Student: What surface does this minibinder cover on its target, an Fe2OG dioxygenase domain-containing protein from Sphingomonadales?

Target: MGMFAQNGAGQADLFGAPLLPGLSWSDDFLTAREERALIERIEETSLTPFRYQQWTGKRLTRSYGWSYDFETGTFAPTDPIPQWLLPVRARAARYAGLAPEEIVQALLIRYDPGAGIGWHRDRPVFRHVIGISLGEPAAMRFRRKKRDRFERISAPLTPRAIYHLDGEARNDWEHSIAEMEAARWSITFRTLR

Starting binder: SLEELKKSMKKRVEEFSKKYPDVYGIRELKEEFLKDLAKAKDSKEAEKVEEEFMSKALNNMGG

Structure prediction before any mutation:
């Protein structure tokens, strides 16, 4: 089909992803080999679920650089970002138009089947949020309340993709990921405000 | 008794909420919990209400 190649193909490419100010993504951030290597490193890392008394969260996580101190309710420095994350941090920074040293936190997450993340915004202490998706595809759902209704937008989280949240997407919209059917891993990088 | 059980659950949810005030939507979750707990007719229903609160709260831990 080439009837309106400039209109169809070009506009489809330009409008292939949801337009939400402050959100961008790219499907081709990692090769399959790079994806496998990153998953292997995450799997070698001690990830833990959040626990409160007899209840256990379904996501397994590990933070570097900065971590939320649940006893004080504040952020504090923690273990430094490990050497193996520094190359991908530098690439994520370039994608987002940042210097690598602005990225002060790395968060590793494993989502087993049944795991997701409910509607939220990332913590206010962080400004830029950059995510790298590995394994099972998902969708990042966005919502914003307007009067008595929610506006809703969805963006794909395909394996080997990167996304960046700043501006309106970061500050005005909540986001979530529905329960996974198979394993997904993510690497999230954040800057301070 | 059911009343004593509900009292202990309210205390746990309040302690959780104070310890983790930054859980997204924690105030709304607590309000929903209290409303649903008031409707619970037996211990099994009350335990389900507390489980739902904790599950949602833990699911909203965004990092």
């Amino acid at each position: 089909m080439g009837m309106f190649a400039q209109n169809g193909a070009g506009q489809a490419d330009l409008f292939g992803a949801p337009l939400l100010p402050g959100l961008s993504w790219s499907d081709d951030f990692l090769t399959a080999r790079e994806e496998r290597a990153l998953i292997e490193r995450i799997e070698e890392t001690s990830l833990t679920p959040f626990r409160y008394q007899q209840w256990t969260g379904k996501r397994l996580t590990r933070s570097y650089g900065w971590s939320y101190d649940f006893e004080t309710g504040t952020f504090a420095p923690t273990d430094p970002i490990p050497q193996w994350l520094l190359p991908v941090r530098a690439r994520a920074a370039r994608y987002a138009g940042l210097a690598p040293e602005e990225i002060v936190q790395a968060l590793l997450i494993r989502y087993d089947p049944g795991a997701g993340i409910g509607w939220h915004r990332d913590r206010p202490v962080f400004r830029h949020v950059i995510g790298i998706s590995l394994g099972e595809p998902a969708a990042m759902r966005f919502r914003r309340k307007k009067r008595d209704r929610f506006e809703r937008i969805s963006a794909p989280l395909t394996p080997r993709a990167i996304y960046h949240l700043d501006g309106e997407a970061r500050n005005d919209w909540e986001h979530s990921i529905a329960e996974m059917e198979a394993a997904r891993w993510s690497i999230t990088f954040r800057t301070l405000r | 008794s059911l009343e004593e059980l509900k009292k202990s659950m309210k205390k746990r949810v309040e302690e959780f909420s104070k310890k983790y005030p930054d859980v997204y939507g924690i105030r709304e979750l607590k309000e929903e919990f209290l409303k649903d707990l008031a409707k619970a007719k037996d211990s099994k229903e009350a335990e389900k209400v507390e489980e739902e609160f904790m599950s949602k709260a833990l699911n909203n831990m965004g990092g």

Tutor: It covers loops and neighbouring strands, including the target's aromatic Phe50, Tyr52, Trp55 and Phe70 and the stretch from Ile117 to Arg123. All structures and effects here are computed predictions, untested by experiment. Each round is compared with the parent, the best design so far.

Student: What does Phe16Trp do in the binder's first helix?

Tutor: The design is predicted to bind far more weakly. Phenylalanine rests against the target's Tyr52, whereas tryptophan yields no reliable placement of the binder. Perhaps the larger ring does not fit.

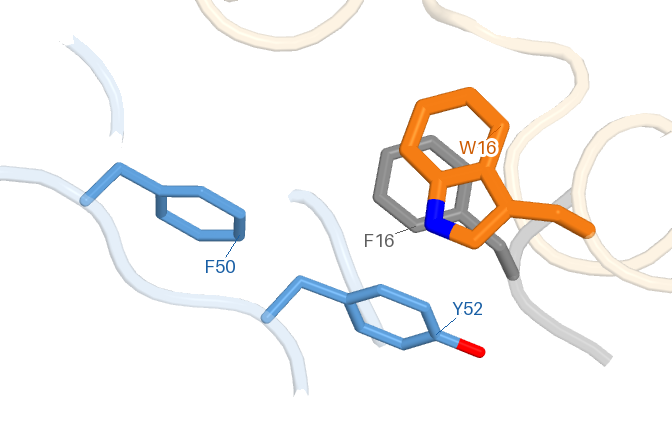
Phe16Trp near target Phe50 and Tyr52, with the old side chain gray, the new one orange and target residues blue. Only one of the repeated predictions is pictured each time, with dashes for its possible hydrogen bonds; the text counts only contacts that most of the models share.

Student: And Tyr20Trp, in the following loop?

Tutor: Weaker binding is predicted. Tyrosine touches the target's Phe50, Tyr52 and Phe70. Tryptophan adds Glu71 and a hydrogen bond to Phe70's backbone but loses Phe50, apparently a poor trade.

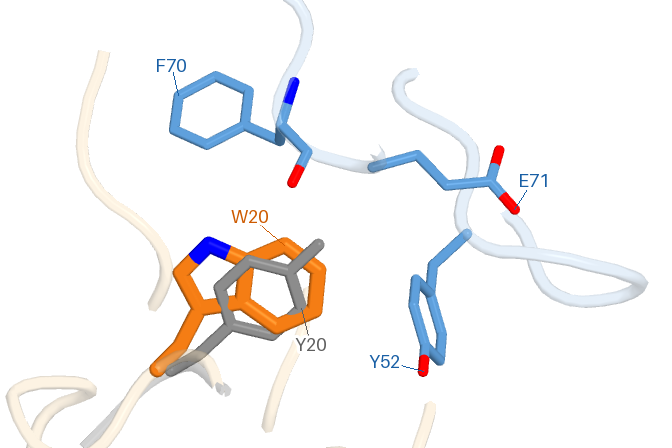
Tyr20Trp beside target Tyr52, Phe70 and Glu71, with the old binder overlaid on the new pose.

Student: What about Glu51Asp, in the third helix?

Tutor: It is predicted to bind more tightly and becomes the parent. Glutamate only grazes the target's Trp55, while aspartate hydrogen-bonds to it. The shorter side chain probably positions the same charge better for the ring's NH.

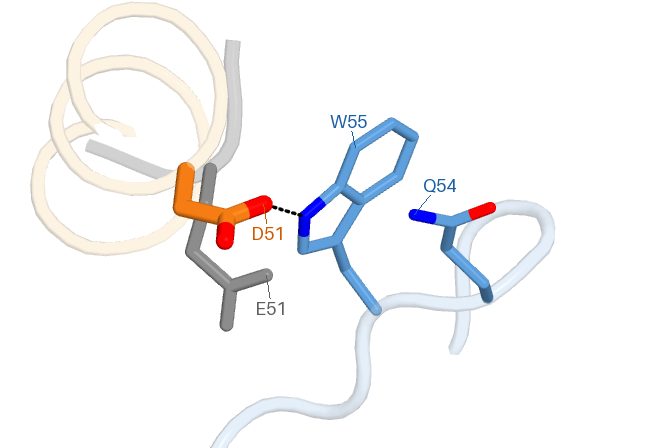
Glu51Asp beside target Gln54 and Trp55.

Student: Next door, how does Glu50Phe fare?

Tutor: Predicted binding is much weaker. Either residue lies against the target's Trp55, but binder Arg12 loses that ring, and binder Leu58 and Asn59 lose contacts with target Gly57 and Arg59. The bulky phenylalanine may disturb the binder's seating.

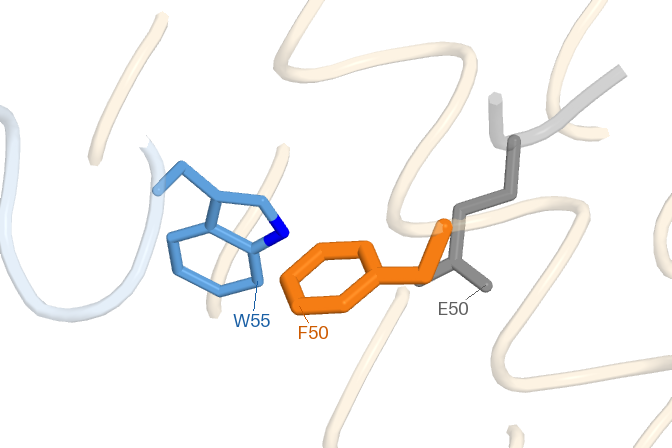
Glu50Phe beside target Trp55.

Student: Suppose Phe16Ile and Lys19Arg come together in the first helix?

Tutor: The pair is expected to bind far more weakly. Isoleucine still meets the target's Tyr52, but arginine replaces lysine's salt bridge to target Glu71 with a hydrogen bond to its backbone. Binder Tyr20 also loses much of its packing. This round cannot separate the swaps.

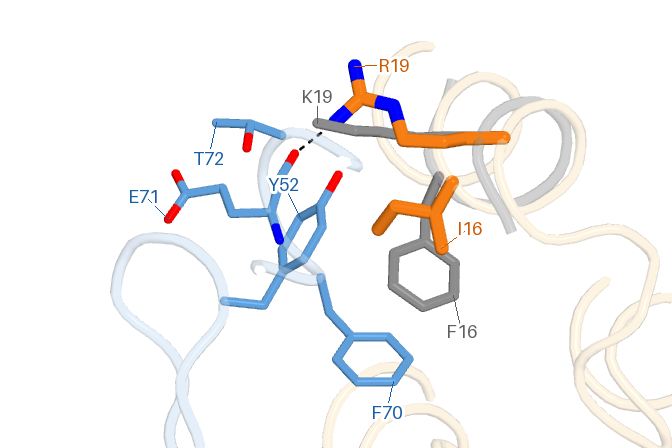
Phe16Ile and Lys19Arg near target Tyr52 and Glu71, with the old binder overlaid on the new pose.

Student: What of Tyr20Trp together with Asn59Glu, which sits late in the third helix?

Tutor: Much weaker binding is predicted. Tryptophan again loses the target's Phe50. Glutamate bonds to target Lys58's backbone but gives up asparagine's hydrogen bonds with Arg59 and packing against Ile117. Tyr20Trp alone costs less, though in an earlier parent, so Asn59Glu probably adds harm.

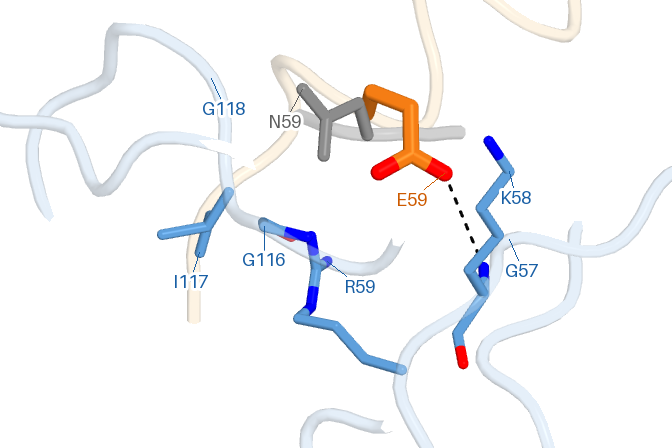
Asn59Glu near target Lys58, Arg59, Ile117 and Gly118.

Student: And Val23Glu, in the loop after the first helix, with Asn59Trp?

Tutor: This design is predicted to bind more weakly. Valine has no steady partner, while glutamate makes a salt bridge with target Arg123. Tryptophan spreads across target Ala115 to Gly118 but lacks asparagine's side-chain bond to Arg59. Binder Lys19 also loses target Glu71 and binder Tyr20 loses target Phe50, so the losses may outweigh the gains.

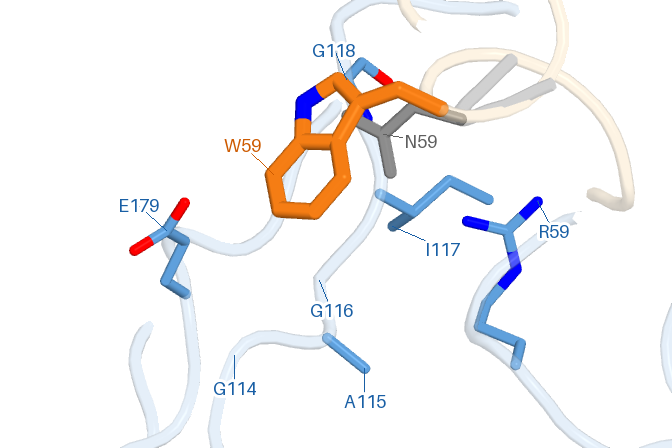
Asn59Trp near target Arg59, Gly114 to Gly118 and Glu179.

Student: How about Met54Tyr in the third helix, with Gly62Trp in the tail?

Tutor: Predicted binding is about the same, so the parent stays. Tyrosine, like methionine, lies against the target's Tyr52 and Trp55. Where glycine makes little contact, tryptophan engages target Ile117, His120 and Arg123. The swaps could each be neutral or could cancel.

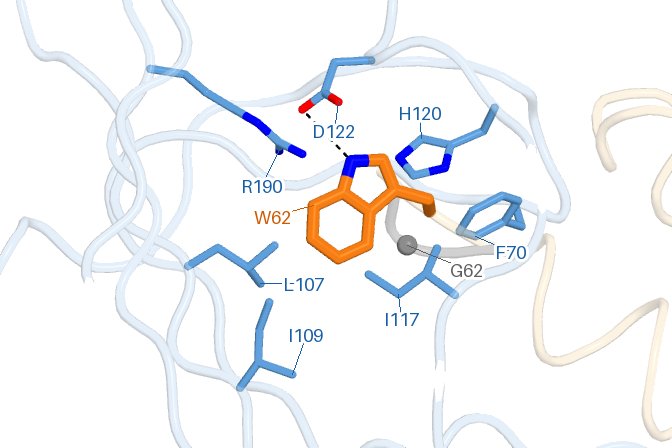
Gly62Trp among target Phe70, Leu107, Ile117 and His120.

Student: What does Phe16Ile do alone?

Tutor: It is predicted to bind more weakly. Contact with target Tyr52 remains, though binder Asn59 slips off target Ile117. Since tryptophan also fares poorly, phenylalanine's size and flat shape both seem to matter.

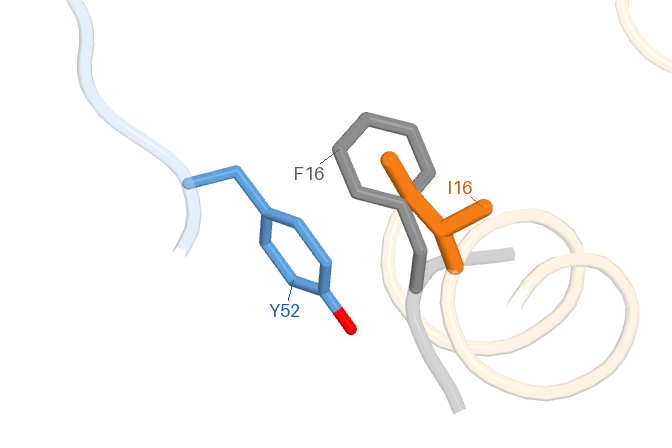
Phe16Ile beside target Tyr52.

Student: And Asp22Ile, in the loop after the binder's first helix?

Tutor: Little change in binding is predicted, and the swap is not kept. Aspartate's hydrogen bonds with target Tyr68 and Arg123 disappear, while isoleucine touches both and adds Phe70. Nonpolar packing may repay the lost bonds.

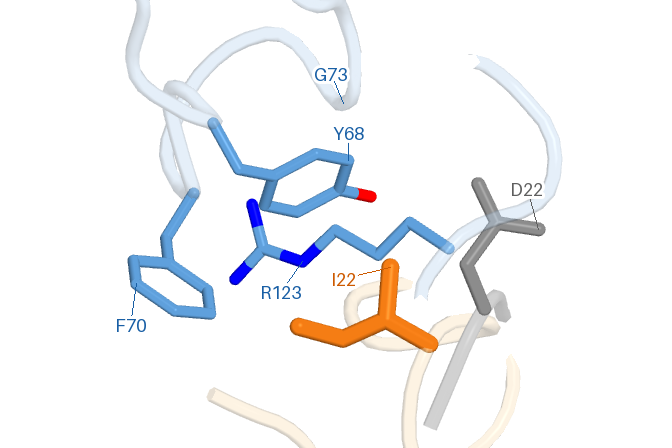
Asp22Ile among target Tyr68, Phe70 and Arg123.

Student: What happens with Asn60Met, at the third helix's end?

Tutor: Modelled binding is essentially unchanged, and the parent stays. Both residues merely brush the target's Gly118 and Trp119, so little seems to be at stake in this parent.

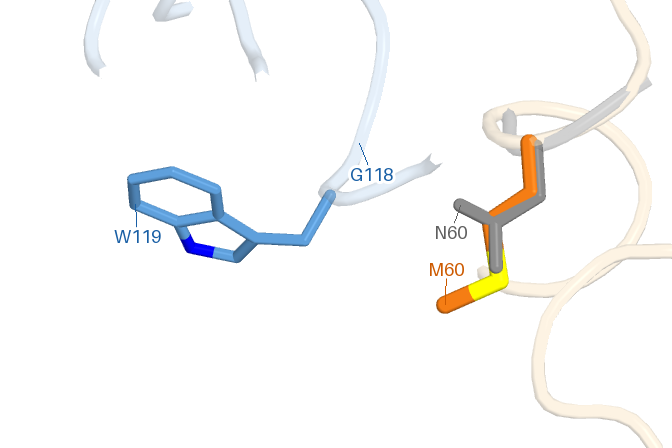
Asn60Met near target Gly118 and Trp119.

Student: And Asp22Ala with Met54Glu?

Tutor: With both, the design is predicted to bind far more weakly, and its position on the target is uncertain. Alanine cannot make aspartate's hydrogen bond to target Tyr68, and glutamate puts charge where methionine meets target Tyr52 and Trp55. Since binder position 22 tolerates isoleucine, Met54Glu is the likelier cause, though it is not isolated.

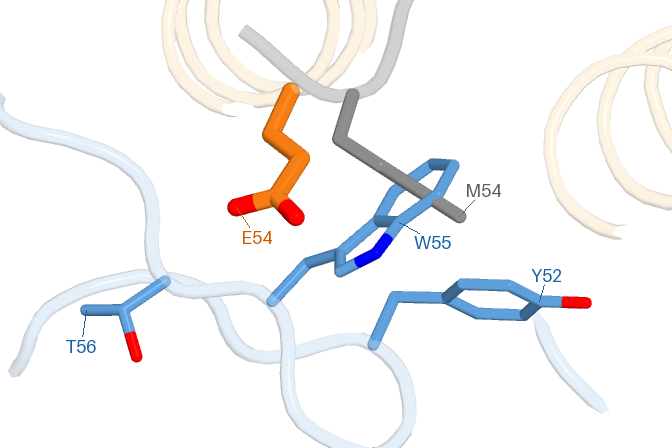
Met54Glu near target Tyr52, Trp55 and Thr56.

Student: What about Tyr24Glu, in the same loop as Asp22, with Asn59Thr?

Tutor: Much weaker binding is predicted. Tyrosine lies along target Trp119 to Arg121 and hydrogen-bonds to Glu174, whereas glutamate keeps only Trp119 and brings like charge near Glu174. Threonine loses target Arg59 and Ile117. Either swap could be responsible.

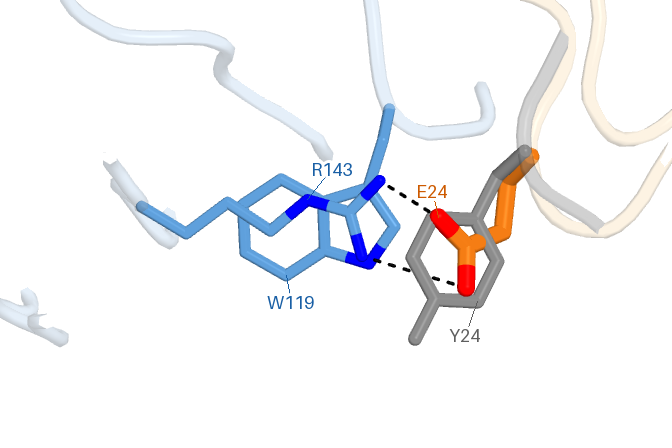
Tyr24Glu near target Trp119 and Arg143, with the old binder overlaid on the new pose.

Student: And Asp51Glu with Met54Gln, both in the third helix?

Tutor: Again the prediction is far weaker binding, without a trustworthy placement. One swap removes the aspartate that bonds to target Trp55, and the other puts a polar amide where methionine covers target Tyr52 and Trp55. The starting binder docks with Glu51, so losing Met54 probably contributes.

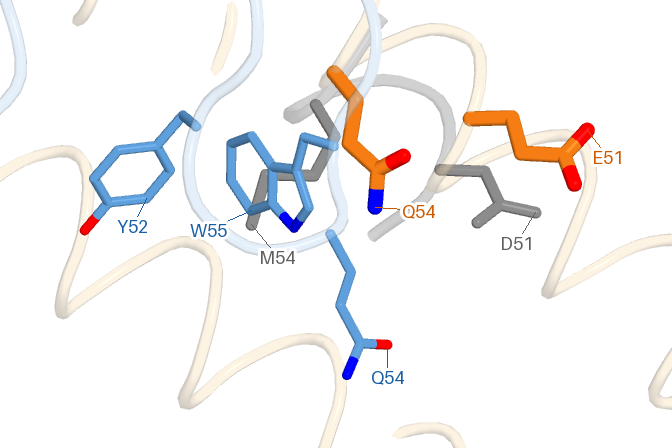
Asp51Glu and Met54Gln near target Tyr52, Gln54 and Trp55.

Student: How does Gly62Gln fare in the tail?

Tutor: Tighter binding is predicted, and the swap is carried forward. Glycine hardly reaches the target, while glutamine nestles against its His120 and Arg123 and hydrogen-bonds to Arg121's backbone. A slender polar side chain seems to suit this site.

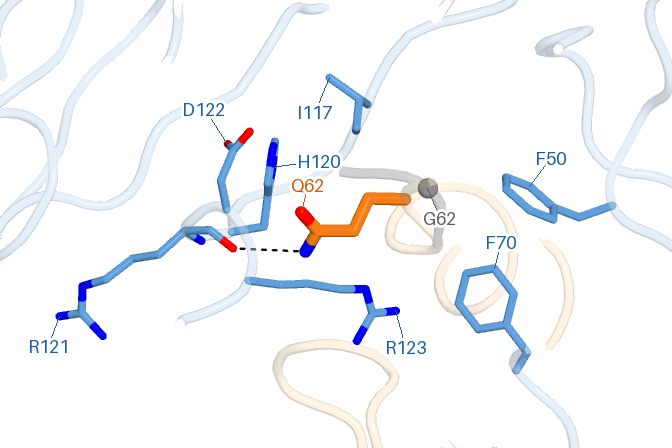
Gly62Gln among target His120, Arg121 and Arg123.

Student: What of Glu52Lys in the third helix, with Gly63Asp at the tail's tip?

Tutor: This design is predicted to bind more tightly and becomes the parent. Binder position 52 has no steady contact either way. Aspartate keeps glycine's backbone bond to target Arg190, adds hydrogen bonds to target Ser63 and Gln105, and touches Ser67 and Tyr68. That suggests a role for the tail, but neither swap is isolated.

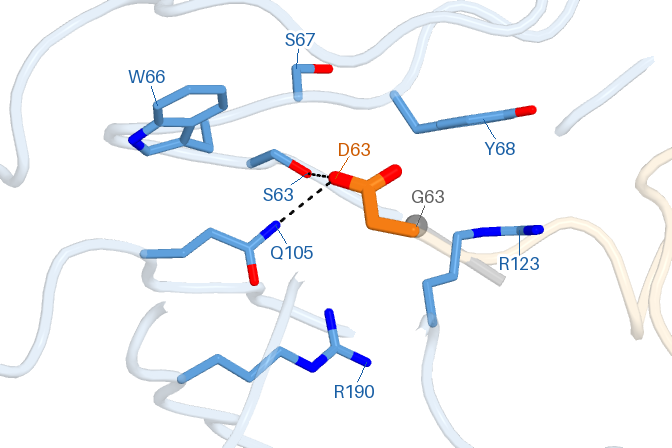
Gly63Asp among target Ser63, Tyr68, Gln105 and Arg190.

Student: And Asn60Tyr?

Tutor: Weaker binding is predicted. In this parent, asparagine hydrogen-bonds to target Gly118's backbone, while tyrosine only leans on that residue. Losing the bond may explain the difference from the earlier methionine swap.

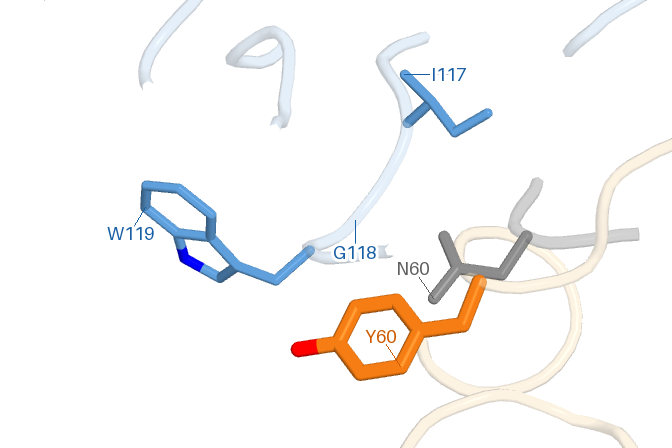
Asn60Tyr near target Ile117, Gly118 and Trp119.

Student: Which design is best overall?

Tutor: The one carrying Glu51Asp, Glu52Lys, Gly62Gln and Gly63Asp, predicted to bind far more tightly than the start: SLEELKKSMKKRVEEFSKKYPDVYGIRELKEEFLKDLAKAKDSKEAEKVEDKFMSKALNNMQD

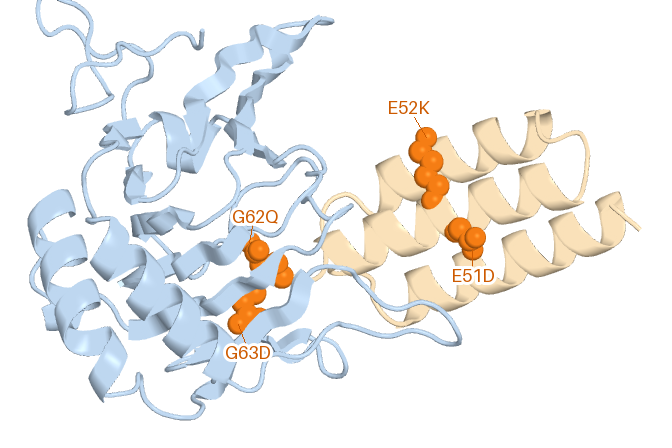
The final complex, with the target pale blue, the binder pale orange and changed side chains as orange spheres.

Student: What does this target want from a binder?

Tutor: The predictions favor covering its aromatic patch with aromatic or nonpolar side chains, here binder Phe16, Tyr20, Met54, Leu58 and Met61, with a short acid at 51 bonding to target Trp55. They also favor keeping binder Lys19 for its salt bridge, Tyr24 for its ring, the small amides Asn59 and Asn60, and a polar, hydrogen-bonding tail of Gln62 and Asp63. They disfavor tryptophan at binder positions 16 or 20, isoleucine at 16, phenylalanine at 50 and tyrosine at 60. Less certainly, because the evidence comes from paired swaps, they disfavor glutamate or glutamine at 54 and an acid facing target Glu174.